A binder for human CHCHD7 has to grip a small protein built of helices and connecting loops, where charged and polar side chains lie among aromatic and aliphatic ones. The chemical problem is to cover the nonpolar surface without leaving polar groups stripped of water and unpaired. All structures and binding effects described here were computed rather than measured, so however plausible, they remain predictions.

The target sequence was: MPSVTQRLRDPDINPCLSESDASTRCLDENNYDRERCSTYFLRYKNCRRFWNSIVMQRRKNGVKPFMPTAAERDEILRAVGNMPY

The starting nanobody was: EVQLVESGGGLVQPGRSLTLSCAASGFTFSSYAMGWYRQAPGKQRELVAAIYSGSTLYADSVKGRFTISRDNAKNSIYLQMNSLRPEDTALYYCAAPEYDWGTYFDELGWDYWGQGTQVTVSS

Folding the sequences together gives this model.
Amino acid sequence: MPSVTQRLRDPDINPCLSESDASTRCLDENNYDRERCSTYFLRYKNCRRFWNSIVMQRRKNGVKPFMPTAAERDEILRAVGNMPY
Amino acid sequence: EVQLVESGGGLVQPGRSLTLSCAASGFTFSSYAMGWYRQAPGKQRELVAAIYSGSTLYADSVKGRFTISRDNAKNSIYLQMNSLRPEDTALYYCAAPEYDWGTYFDELGWDYWGQGTQVTVSS
């Protein structure tokens, strides 16, 4: 069975992997001083907010998988035009 | 407002058992996921166990010894900790996400945290 770490690193499961990594790197580089990393945390939270809205729309419309795959997310982001997070 | 309140911590001898409880309230809680984290002094907080939609995940260090469970009638999750070891000594936190994303369990994906309950394993 996949470990917790393997599941979190799967881009088809975690749409905000880059933002999560950036937040973690900031913490590691700043002695876990969370205040210095607030911009990274905000981007991560906005990423989660954005993809949650897409998941809710797909659930409403019966489109599976509810969390789009990495390839589908690339298409959605291109259609939006500006990075939403 | 979502509130998470842990209980059941204490001082126990190695090899003994404890059961932690986490009561959730607020009822705007819409997540299928809940989890237990722990943090020992001077160490990073680490995932211990998570439960989501009938599935469970465990840290390798606790597999076979710890069991997470959920009681929907009481809006609570539990952590049964058997065969406790000194390295299990830590402040144990209950956590929940704001959004229902199924299987996301990285530390920054949890929006709500309890105050923690101390578990100390010492002879």

Numbering runs sequentially along each chain, not by an antibody scheme. The starting design could not be placed reliably on the target. Each candidate was compared with its parent sequence, the best design up to that point.

The first candidate, E107D/W110Y in CDR3, scored slightly above the start. It shortened an acid and reduced the size of an aromatic ring. A pose could now be modelled, but neither new side chain held a steady contact with the target, so the contacts did not explain the gain. This became the parent sequence.

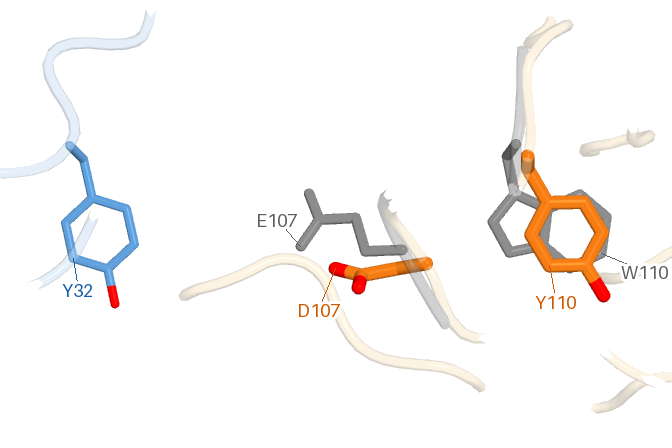
E107D/W110Y is shown with target Y32, with old side chains in gray, new ones in orange and target residues in blue. Here and below, any dashes link polar atoms that lie close in one sampled model; a bond that most other predictions lack is treated as absent in the text.

T103E/D107E, also in CDR3, scored level with the parent sequence and was not kept. Neither position had engaged the target consistently before, and with glutamate at both the pose became uncertain again, leaving no contacts to interpret.

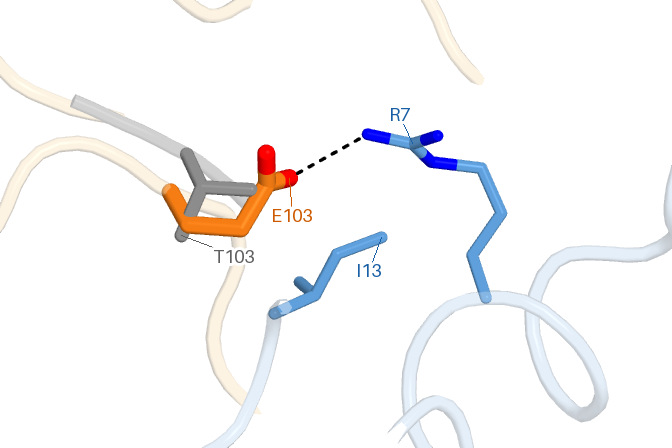
T103E is shown with target R7 and I13.

T103V/D107E brought a predicted gain. Both positions now reached the target: V103 lay against target L8 and made a backbone hydrogen bond to target N14, while the restored E107 formed a salt bridge with target R34. Glutamate's extra methylene probably supplied reach that aspartate lacked. This candidate differed from the previous one only at 103, so valine was preferred to glutamate there, plausibly because a carboxylate is a poor neighbor for leucine. Both substitutions were carried forward.

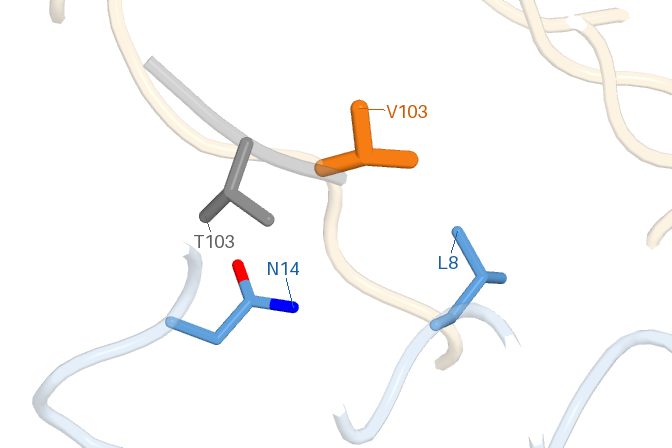
T103V is shown with target L8 and N14, with the old binder laid onto the new pose.

With A96R/V103T, predicted binding was stronger again. Threonine, branched like valine and similar in size, preserved both the packing on target L8 and the backbone hydrogen bond to target N14. Position 96, at the base of CDR3, had no lasting target contact as either alanine or arginine. Arginine may have influenced how the loop sat, but the two substitutions came together and neither could be credited alone. The new parent sequence carried R96, T103, E107 and Y110.

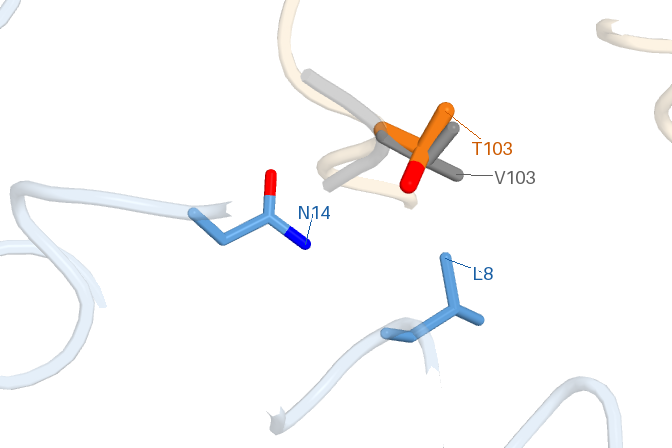
V103T is shown with target L8 and N14.

Y52E/Y110M, pairing a CDR2 substitution with one in CDR3, left predicted binding about unchanged. Neither position held onto the target before or after. Elsewhere, binder L57 gained packing on target L8 as binder F105 lost it, and T103 added a hydrogen bond to target N14. The hydrogen bond from binder D106 to target S20 disappeared, as did the salt bridge from binder D111 to target K45. These shifts may have cancelled out, and the parent sequence stayed.

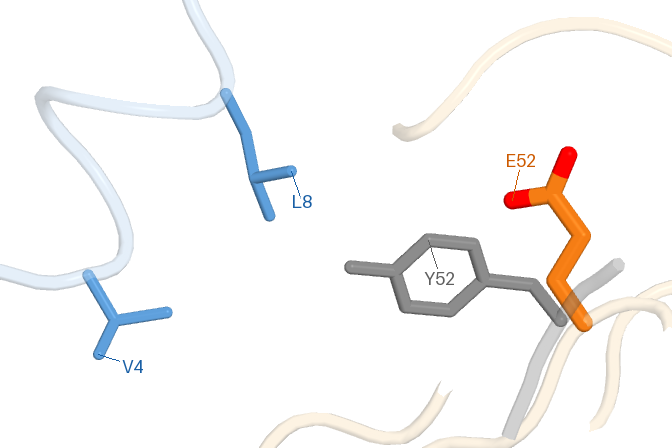
Y52E is shown with target V4 and L8.

R96A/Y110F scored far below the parent sequence. Removing the arginine side chain and the tyrosine hydroxyl left the nanobody without a dependable pose, although neither residue had been a steady partner of the target. That suggested an indirect effect, perhaps on the conformation of CDR3, and the pair was discarded.

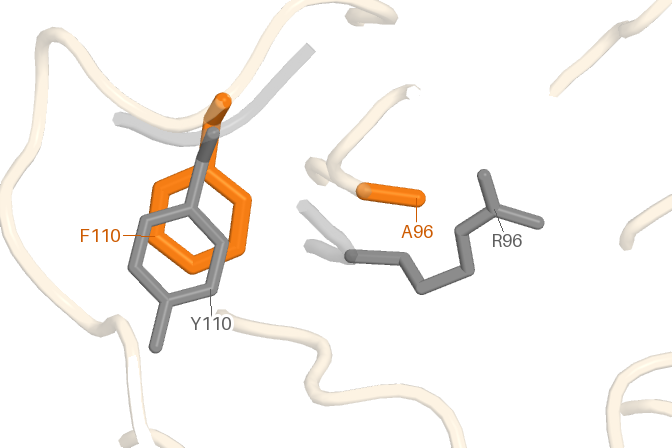
R96A/Y110F is shown, with no target residue near enough to draw.

R96A/D100N was inferior by the score. In CDR3, D100 had formed a salt bridge with target R59, whereas asparagine only grazed target N52 and R59. An amide has much the same shape as the carboxylate but lacks the charge that suits an arginine. Binder W101 also lost its packing on target V55, and D111 its bridge to target K45. The missing charge was a reasonable contributor, though R96A, still away from the target, could have shared the blame. Neither was kept.

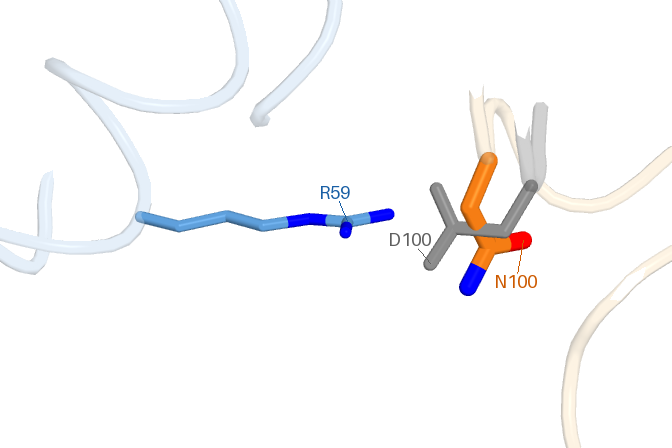
D100N is shown with target R59.

For R96A/F105W, the result was a predicted loss. F105 in CDR3 had rested on target L8, but the larger indole lay against target R48 instead. Binder Y104 picked up target V4, while W101 lost both its hydrogen bond to target N52 and its packing on target V55, and D111 again parted from target K45. The bulkier ring may have shifted the loop at its neighbors' expense, although its effect could not be separated from that of R96A. The parent sequence was retained.

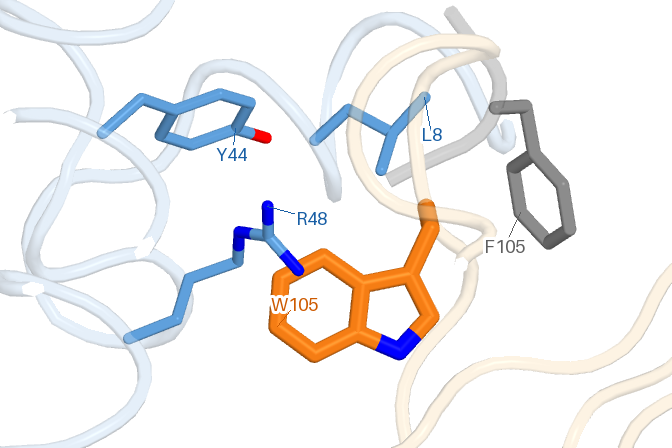
F105W is shown with target L8, Y44 and R48, with the old binder superimposed on the new pose.

Predicted binding was weaker for R96A/G102D/Y110F, which was set aside. G102 in CDR3 had only brushed target N14, and aspartate there made a salt bridge with target R48. Binder Y52 gained packing and a hydrogen bond with target R7, and F105 reached target V4, but D111 lost target K45. Positions 96 and 110 still made no steady contact. The loss was smaller than for R96A/Y110F alone, so G102D helped in that background, probably through the new charge pair, without making up the whole deficit.

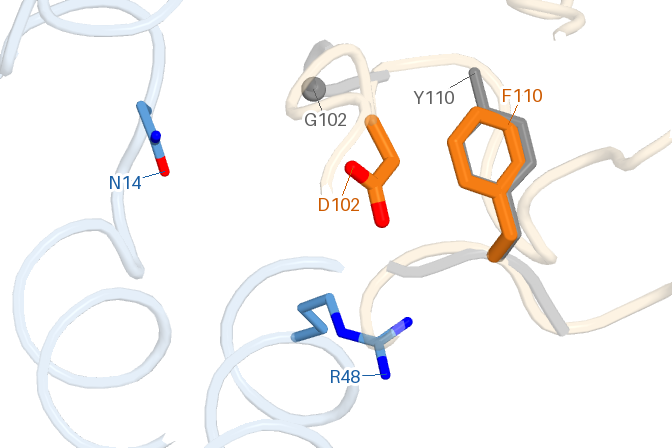
G102D/Y110F is shown with target N14 and R48.

Y110M on its own was slightly superior by the score. Methionine, like the tyrosine before it, had no persistent contact with the target, but T103 gained a hydrogen bond to target N14 in addition to its backbone one. A flexible side chain at 110 may have let the loop settle a little differently. The same bond had appeared with Y52E/Y110M, where Y52E apparently offset this small benefit. M110 entered the parent sequence.

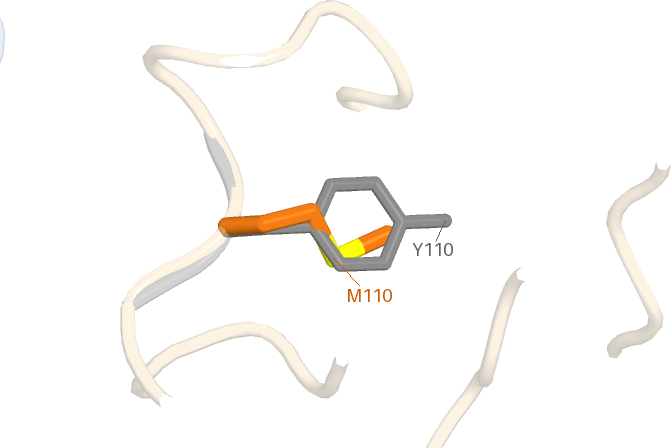
Y110M is shown, with no target residue within drawing distance.

R96A/E107Y/M110Y produced a large predicted loss and was dropped. Tyrosine at 107 gave up the salt bridge to target R34 and found no replacement, while 96 and 110 remained unengaged. W101 lost its packing on target W51 and its hydrogen bond to target N52, and T103 lost its backbone bond to target N14. New contacts formed from binder W101, T103 and G109 to target C16, I13 and R48, respectively, but evidently did not compensate. Losing the acid probably mattered, though two reversions accompanied it.

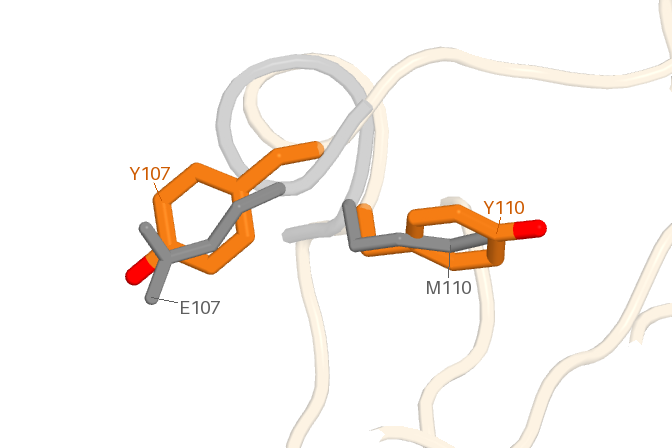
E107Y/M110Y is shown with the old binder laid onto the new pose and no target residue close enough to draw.

The single substitution M110F scored below the parent sequence, so methionine stayed. Neither side chain engaged the target steadily, yet contacts moved elsewhere. Binder Y104 exchanged its packing on target N14 and its hydrogen bond to the backbone of target C16 for equivalent contacts with target P15. Binder S55 replaced L57 against target V4. A rigid ring at 110 thus seemed to alter the seating of the loop from a distance.

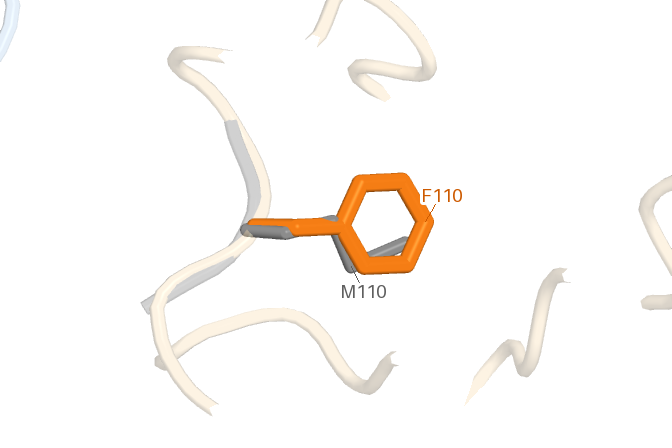
M110F is shown, with no target residue near enough to include.

R96A/E107S/M110Y was far inferior by the score and was not adopted. The parent's bridge from E107 to target R34 gave way to a complex with no reliable pose. Serine is short and neutral, and on the same background it fared about as poorly as bulky tyrosine. That pointed to the missing charge rather than to crowding, with the same caveat about the reversions.

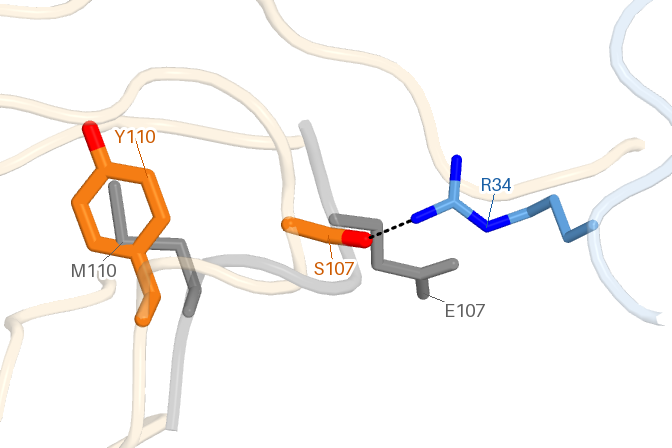
E107S/M110Y is shown with target R34, with the old binder overlaid on the new pose.

With R96A/G102D/M110Y, predicted binding was weaker, and the parent sequence stood. Glycine's glancing contacts with target I13 and N14 were replaced by a salt bridge from D102 to target R48, while T103 lost its backbone hydrogen bond to target N14. Positions 96 and 110 again had no steady partner on the target. As before, the added charge pair was not enough to outweigh the accompanying changes.

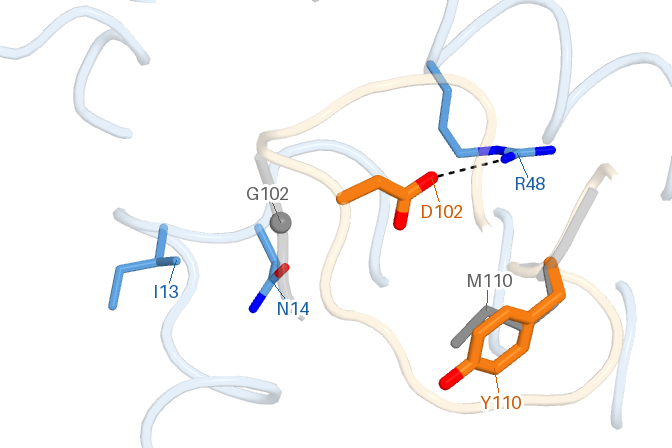
G102D/M110Y is shown with target I13, N14 and R48.

The best design overall was the one produced by Y110M alone, which differed from the start only by A96R/W110M. It scored far above the start, and its interface was predicted with moderate confidence.

Its sequence was: EVQLVESGGGLVQPGRSLTLSCAASGFTFSSYAMGWYRQAPGKQRELVAAIYSGSTLYADSVKGRFTISRDNAKNSIYLQMNSLRPEDTALYYCARPEYDWGTYFDELGMDYWGQGTQVTVSS

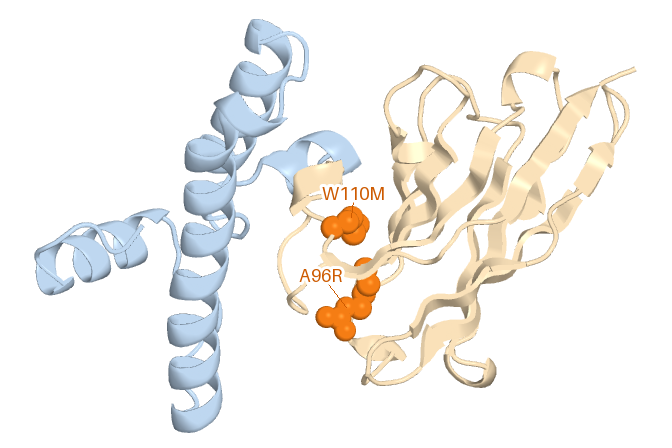
The final complex is shown with the target in pale blue, the binder in pale orange and the side chains changed by A96R/W110M as orange spheres.

The predictions favored an interface carried by CDR3, with an aromatic center. Binder W101 packed among target P15, R48, W51, N52, V55 and M67, flanked by Y99 on target R48, R49 and N52, and by Y104 on target N14, C16, Y44 and R48. Binder L108 covered target S23, F41 and Y44, and D106 hydrogen-bonded to target S20 and Y44. None of these binder positions was varied, so their roles rested on the modelled structure alone. Target L8 was covered by binder L57, F105 and a small branched residue at 103, where threonine could also hydrogen-bond to target N14.

Around that center, the predictions favored acids facing the target's arginines: D100 for R59, D111 for R48, and the longer E107 for R34. They also favored arginine at 96 and methionine at 110, although neither held a steady target contact. Every candidate that returned 96 to alanine lost ground, always in the company of other substitutions. The choices to avoid were that reversion, glutamate at 103 and phenylalanine at 110, and, on less direct evidence, neutral residues at 100 or 107 and tryptophan at 105.